# A helical minibinder against ClpS

A phenylalanine projects from one of the helices of ClpS, the ATP-dependent Clp protease adapter protein, here from a Nitrospirota bacterium. Around it lies a largely helical surface of valines and methionines, interspersed with acidic residues and bordered by a short polar loop. A 77-residue minibinder meets this surface with two helices. All structures and outcomes below are computed, and every judgement about binding rests on a prediction of the interface rather than a measurement.

Target sequence: MAAITLPDTSFETVGGFREDLAPLYNVVFHNDDATTMEFVVFILVSLYQHEIDSAVRLMYEVHSTGAAVVATLPLEVAELKKDQTHAAARSKRYPLTCTIEPA

Starting design: SLEAKRRLERQIVRRGRRAVRIKRRERRERAERGEAESEEADRRFLKLLRKWVRKLVRLMDEIAEEVAEEEAAEANQ

The predicted pose of the binder on its target:
């Protein structure tokens, strides 16, 4: 397979953008009393590709306000990230929970 | 001092960003070689993140306290 770095730069369509055709959903992390701060940061860095400083600020927001939007994604991707987040948390026996809501 | 603490915060962030970039490069290179992910490497990275997170949160709290004290003192003048 050829190494094509820009295989489709025309995914903008006449009459609309992908954003217009694919509604976005927020992935929301919720606070709990057992999931450690460092685990939340690990997930944000590893699964959500945040930098460490943005991950720490989001973790702090979850802790201080009860919840934070950590990503805004198309529905199918948001559902995948939610499932991956829960699987990683449960493998460590953490109750970390995230939900999806329209952006 | 507040300036010293903000400078330390920036240093911690820079080192943390570098560590994350190194970890991501290592994972990509391992995948290119067809190697499985390493549980030991992930465990070590989580331990490193724990130390950095604790330092950063503590420092952010100290900065917030100093800012609040300075604002209160100015309001009383």
């Amino acid at each position: 397979m050829a190494a094509i770095t820009l295989p489709d730069t025309s995914f903008e369509t006449v009459g609309g953008f992908r954003e217009d055709l694919a509604p976005l959903y927020n992935v929301v992390f919720h606070n709990d009393d057992a999931t450690t701060m460092e685990f939340v940061v690990f997930i944000l860095v590893s699964l959500y590709q945040h930098e460490i400083d943005s991950a720490v600020r989001l973790m702090y927001e979850v802790h201080s306000t009860g919840a934070a939007v950590v990503a805004t994604l198309p529905l199918e991707v948001a559902e995948l990230k939610k499932d991956q987040t829960h699987a990683a948390a449960r493998s460590k026996r953490y109750p970390l929970t995230c939900t999806i809501e329209p952006a | 001092s507040l300036e010293a603490k903000r400078r330390l915060e920036r240093q911690i962030v820079r080192r943390g960003r570098r560590a994350v970039r190194i970890k991501r490069r290592e994972r990509r290179e391992r995948a290119e070689r067809g190697e499985a992910e390493s549980e030991e490497a992930d465990r070590r990275f989580l331990k490193l993140l724990r130390k950095w997170v604790r330092k950063l949160v503590r420092l952010m709290d100290e900065i917030a306290e100093e800012v609040a004290e300075e604002e209160a003192a100015e309001a009383n003048q």

Each design is made from, and compared with, the parent sequence, meaning the best one found up to that point. Substitutions are always in the binder.

## The charged margins and the phenylalanine

The first design combines Arg17→Leu in helix 1 with Arg50→Gln in helix 2, and the modelled interface deteriorates. In the parent, Arg17 forms a salt bridge with the target's Asp53, while Arg50 lies against the target's Glu38 and pairs with its charge. Neither replacement can form a salt bridge, and the variant finds no reliable placement. Lost charge pairing is a plausible cause, but the two substitutions cannot be separated.

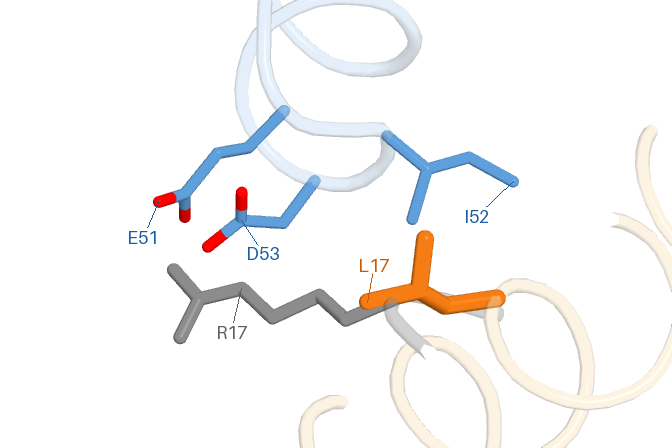
Arg17→Leu near the target's Glu51, Ile52 and Asp53, with the old side chain in gray, the new one in orange and target residues in blue. Here and below, any dashes link polar atoms that lie close in one sampled model; the description keeps to bonds found in a majority of the models.

With Glu65→Ala, the modelled interface is essentially unchanged. Neither side chain at this helix 2 position makes a lasting contact with ClpS, so the parent is kept.

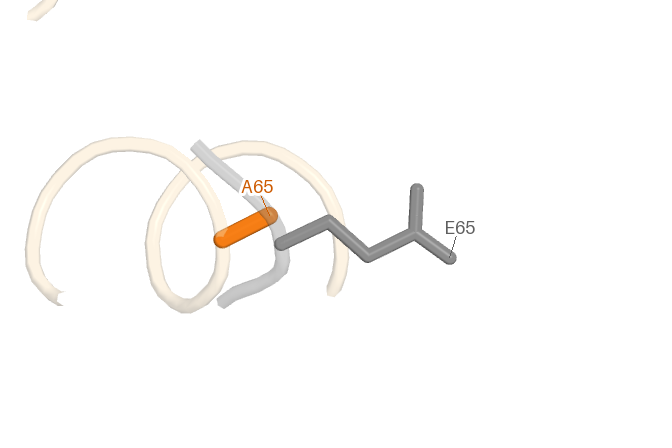
Glu65→Ala, with no target residue close enough to be drawn.

Lys23→Tyr improves the modelled interface greatly. The lysine in helix 1 has no persistent partner, whereas the tyrosine rests against the target's Phe42. That ring already meets the binder's Phe45, Leu46 and Leu49 from helix 2, and an aromatic neighbour from the other helix probably buries it more completely. This design becomes the parent sequence.

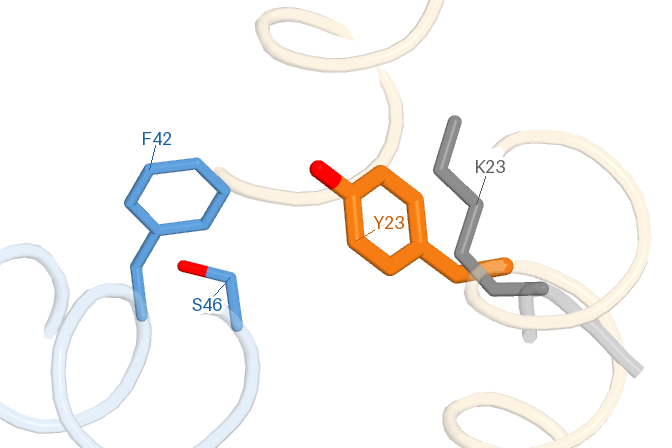
Lys23→Tyr beside the target's Phe42 and Ser46.

## Helix 2 against Val41 and Tyr60 of the target

A large deterioration of the modelled interface follows Val53→Lys. The binder's valine sits against the target's Val41, and with lysine in its place the complex can no longer be predicted with confidence. A long, charged side chain seems poorly suited to this nonpolar contact.

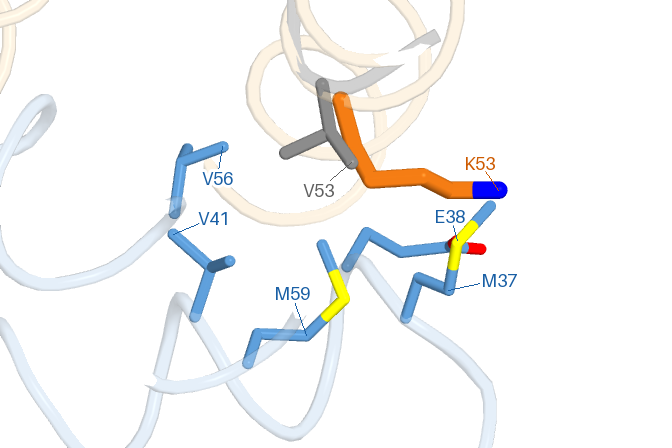
Val53→Lys, laid onto the parent's pose, among the target's Met37, Glu38, Val41, Val56 and Met59.

Further along helix 2, Asp61→Tyr makes the modelled interface deteriorate sharply. The aspartate is hydrogen-bonded to the target's Tyr60, but the new ring only grazes that residue. Added bulk apparently does not replace the polar interaction.

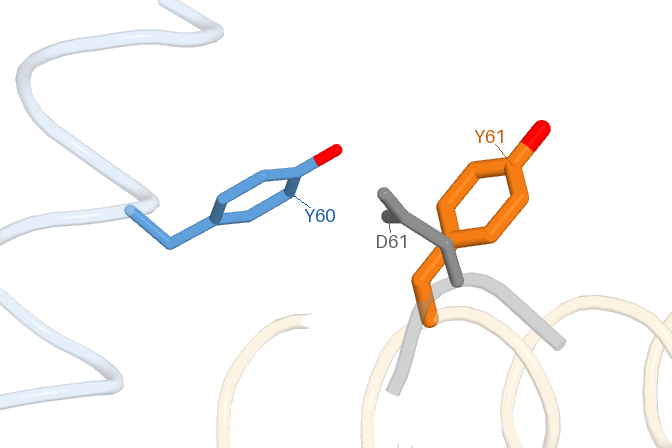
Asp61→Tyr next to the target's Tyr60.

Under Val53→Ala the modelled interface deteriorates severely. Alanine still reaches the target's Val41 and also touches Glu38, yet the binder's Tyr23 loses its contact with Phe42. Taken with the lysine variant, this suggests that position 53 needs a nonpolar side chain of about valine's size, perhaps to seat the helices correctly.

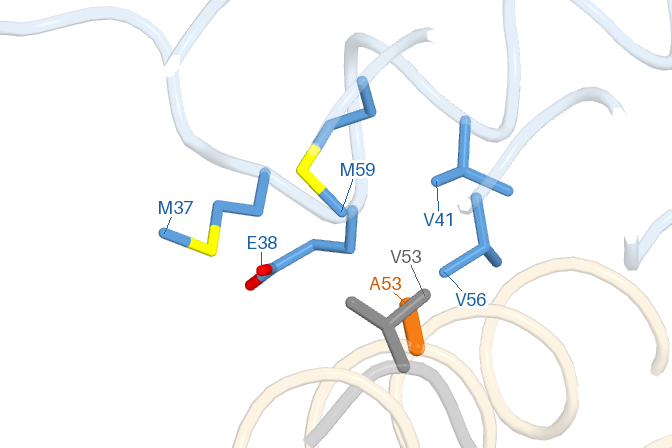
Val53→Ala among the target's Met37, Glu38, Val41, Val56 and Met59.

## The target loop and its neighbouring helices

Arg24→Thr and Phe45→Ile enter together, and the modelled interface deteriorates greatly. From helix 1, Arg24 hydrogen-bonds to the target backbone at Val45, Gln49 and His50, lies along Gln49 and forms a salt bridge with Glu51. The much shorter threonine keeps none of this. In helix 2, isoleucine retains the phenylalanine's contact with the target's Phe42 but not with Val45. The arginine's network is the more conspicuous loss, although either substitution may contribute.

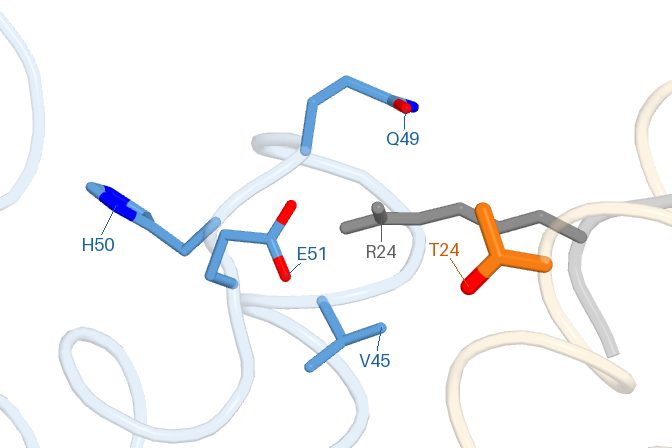
Arg24→Thr facing the target's Val45, Gln49, His50 and Glu51.

The modelled interface deteriorates with Arg27→Pro, in helix 1. The arginine donates a hydrogen bond to the backbone of the target's Ser46, while proline makes no stable contact and, lacking an amide hydrogen, tends to disturb helices. Either effect could explain the result. New contacts from the binder's Arg17 and Val20 to the target's Ile52, and from Trp52 to the target's Val56, do not compensate.

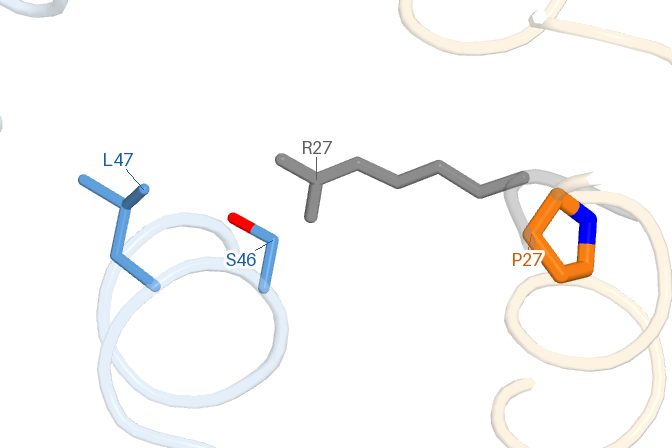
Arg27→Pro near the target's Ser46 and Leu47.

Asp61→Asn, a chemically modest substitution, brings a steep deterioration of the modelled interface. Asparagine keeps the hydrogen bond to the target's Tyr60 and also leans against it, and the binder's Met60 gains a contact with the target's Val56. However, Tyr23 parts from the target's Phe42. The local contacts do not explain the outcome, but since tyrosine and asparagine both remove a negative charge, that charge may matter.

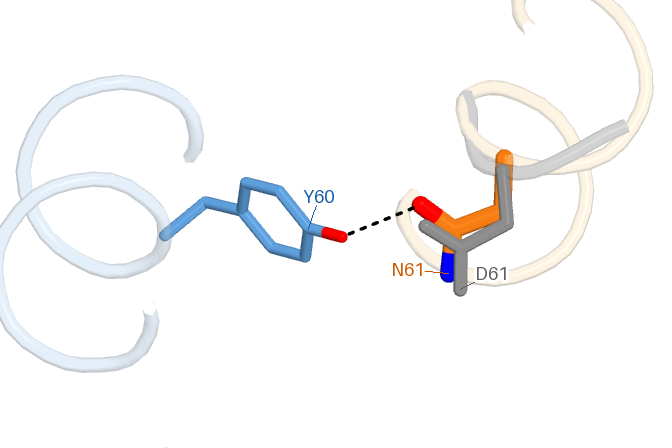
Asp61→Asn next to the target's Tyr60.

Arg17→Glu leaves the modelled interface about level with the parent. The arginine's salt bridge to the target's Asp53 and its contact with Glu51 give way to a contact between glutamate and Ile52. The binder's Val20 also reaches Ile52, and its Val57 reaches the target's Met37. The salt bridge thus appears dispensable, possibly because these contacts offset it. The parent retains arginine.

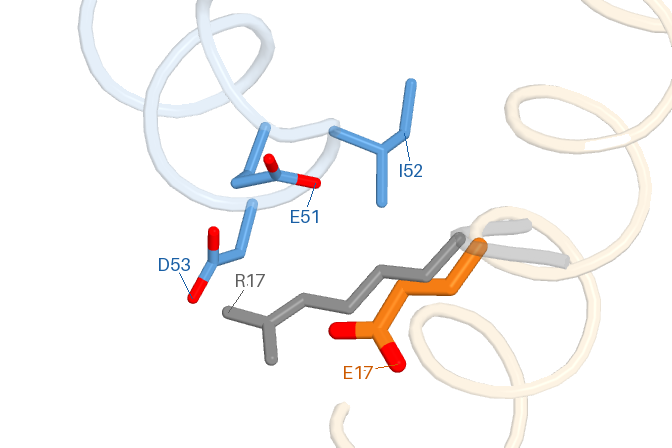
Arg17→Glu beside the target's Glu51, Ile52 and Asp53.

When Arg17→Ser is paired with Arg50→Tyr, the modelled interface deteriorates heavily. Serine only brushes the target's Glu51 and Ile52, and tyrosine lies against Glu38 without a salt bridge. The binder shifts: Tyr23 leaves the target's Phe42, and Phe45 leaves both Phe42 and Val45. In exchange, Val20 meets the target's Ile52, Leu49 meets Val45 and Arg24 gains a hydrogen bond to Gln49. Because position 17 tolerates charge reversal, suspicion falls on the loss of Arg50, though no design tests it alone.

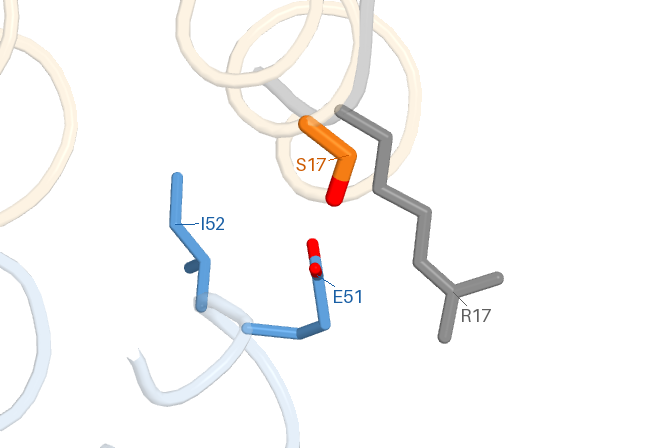
Arg17→Ser near the target's Glu51 and Ile52, with the old binder laid onto the new pose.

## The surroundings of Phe42 and Lys92 on the target

Leu46→Ile improves the modelled interface. In helix 2, leucine contacts the target's Glu38, Phe39 and Phe42, while isoleucine keeps Glu38 and Phe42 and gives up Phe39. The contacts alone do not account for the gain, though the β-branched shape may fit better beside the ring. Ile46 is carried forward with Tyr23.

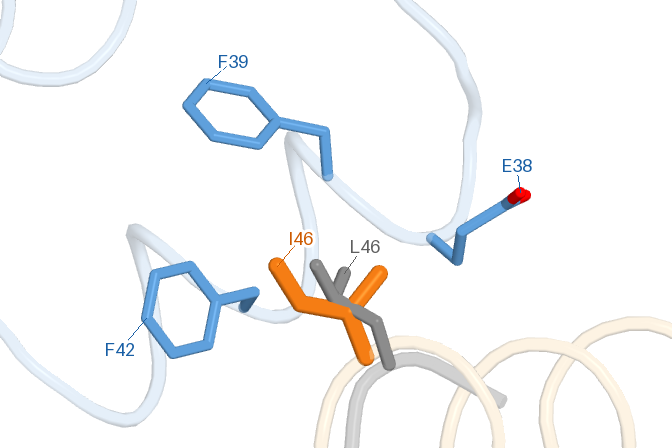
Leu46→Ile against the target's Glu38, Phe39 and Phe42.

With Gly16→Lys and Arg43→Glu together, the modelled interface improves. Arg43, in helix 2, has no regular partner, but glutamate forms a salt bridge with the target's Lys92. In helix 1, Gly16 is only marginally in contact with the target's Ile52 and lysine makes no lasting contact, though it should favor a helix more than glycine does.

Elsewhere, the binder's Arg17 and Val20 gain contact with the target's Ile52, and Arg24 with Val45. The binder's Phe45, Ile46 and Val53 lose the target's Val45, Glu38 and Val41, respectively. The new salt bridge is an attractive explanation, but neither substitution is isolated, and both pass into the parent sequence.

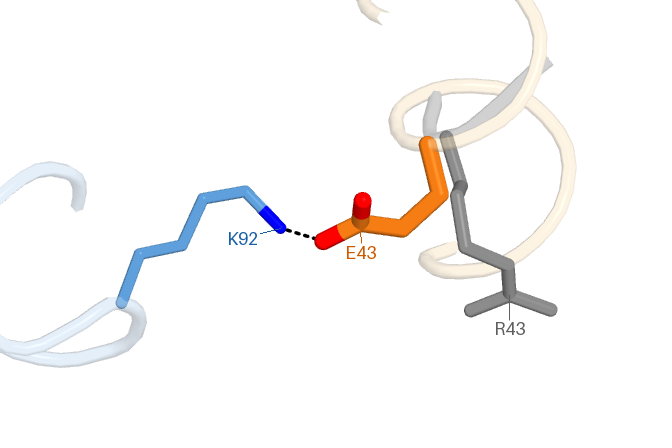
Arg43→Glu facing the target's Lys92.

## The nonpolar faces of the binder helices

The combination of Val20→Ile and Asp61→Ser causes a large deterioration of the modelled interface. In the parent, Val20 fits against the target's Val45 and Ile52, and Asp61 hydrogen-bonds to Tyr60. The variant has no dependable pose. The larger isoleucine might crowd its neighbours, but the earlier substitutions at position 61 suggest that losing aspartate could be sufficient.

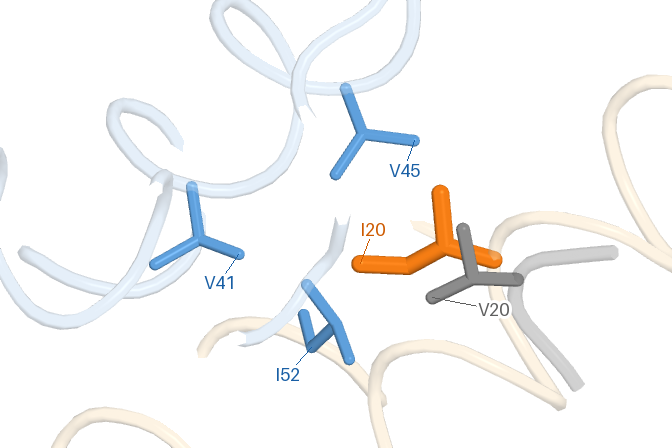
Val20→Ile, laid onto the parent's pose, near the target's Val41, Val45 and Ile52.

Ile46→Glu with Leu49→Gly makes the modelled interface deteriorate drastically. Ile46 contacts the target's Phe42 and Lys92, and Leu49 covers Val41 and Phe42. Once they are replaced, the binder's position becomes uncertain. Putting a charge beside the ring and deleting a neighbouring side chain probably dismantles this hydrophobic cluster, and glycine may also weaken helix 2.

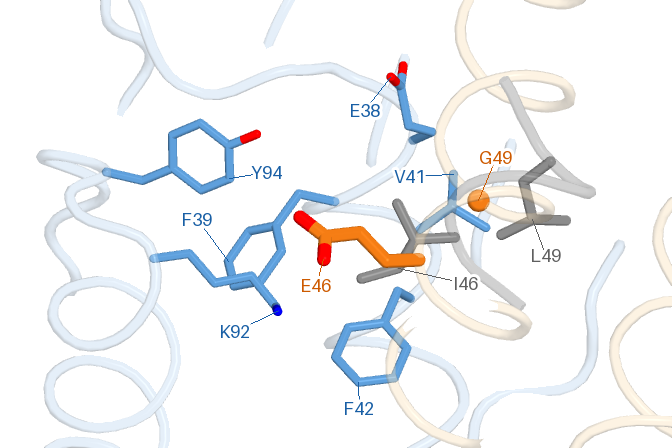
Ile46→Glu and Leu49→Gly, laid onto the parent's pose, near the target's Glu38, Phe39, Val41, Phe42, Lys92 and Tyr94.

Ile46→Leu restores the original residue, and the modelled interface deteriorates. Leucine keeps the contacts with the target's Phe42 and Lys92 and adds Glu38 and Phe39, but the binder's Leu49 loses Val41. Isoleucine is therefore preferred in both sequence backgrounds, which suggests that fit matters more here than breadth of contact.

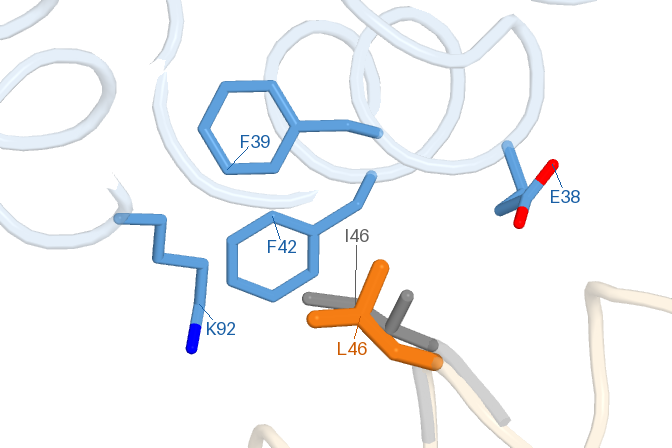
Ile46→Leu against the target's Glu38, Phe39, Phe42 and Lys92.

For Ile63→Glu, the outcome is a deterioration of the modelled interface. Neither residue at this helix 2 position consistently touches ClpS, and the binder's Arg24 even gains a hydrogen bond to the target's Gln49. The contacts offer no explanation, although isoleucine may support the binder's own fold.

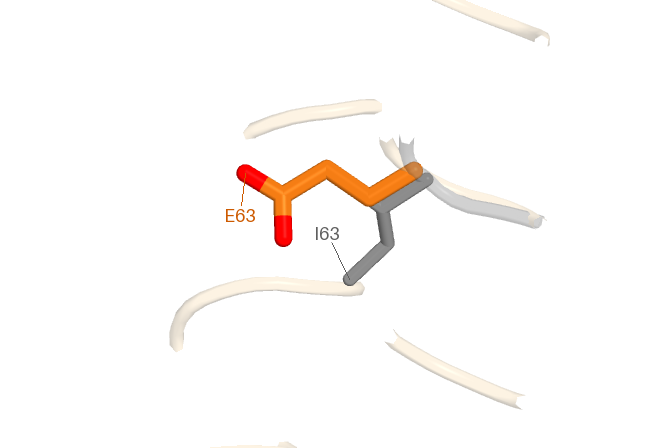
Ile63→Glu, with no target residue close enough to be drawn.

After Leu56→Ala, the modelled interface deteriorates greatly. The binder's leucine, in helix 2, meets the target's Val56, which alanine appears too short to reach. A new salt bridge from the binder's Glu9 to the target's Arg57 and a renewed contact between Ile46 and the target's Glu38 do not make up the difference, suggesting that this nonpolar contact is an important support.

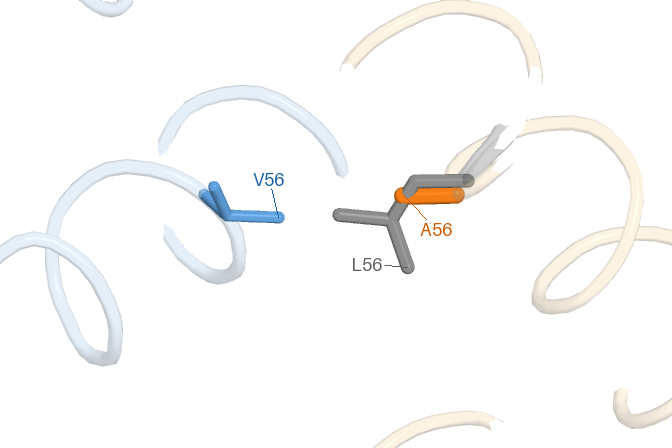
Leu56→Ala opposite the target's Val56.

## The resulting complex

The best design carries Gly16→Lys, Lys23→Tyr, Arg43→Glu and Leu46→Ile. Its modelled interface is greatly improved over that of the starting design and is predicted with confidence.

Final design: SLEAKRRLERQIVRRKRRAVRIYRRERRERAERGEAESEEADERFIKLLRKWVRKLVRLMDEIAEEVAEEEAAEANQ

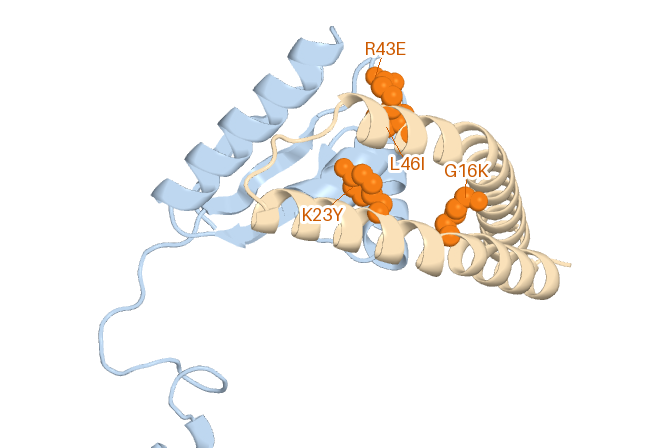
The whole final complex, with the target in pale blue, the binder in pale orange and the side chains that differ from the start as orange spheres.

## What ClpS asks of a binder

The predictions favor enclosing the target's Phe42 from both binder helices, with tyrosine at position 23, isoleucine rather than leucine at 46, and the nonpolar Phe45 and Leu49 alongside. Further along helix 2, they favor valine at 53, near the target's Met37 and Glu38, and leucine at 56, against the target's Val56. The binder's Val20, Trp52, Val57 and Met60 extend this nonpolar face, though none is tested alone.

Among polar residues, the models prefer aspartate at 61, opposite the target's Tyr60, and arginine over proline at 27, beside Ser46. Evidence from paired substitutions also supports Arg24 at the target's Gln49–Glu51 loop, Arg50 opposite Glu38 and Glu43 opposite Lys92. Binder position 17 tolerates glutamate, and position 65 tolerates alanine.

The predictions argue against shrinking or charging the central nonpolar side chains, and against replacing Asp61 even with a close analogue. They also disfavor a charge at binder position 63, a reminder that a residue with no steady target contact is not necessarily free to change.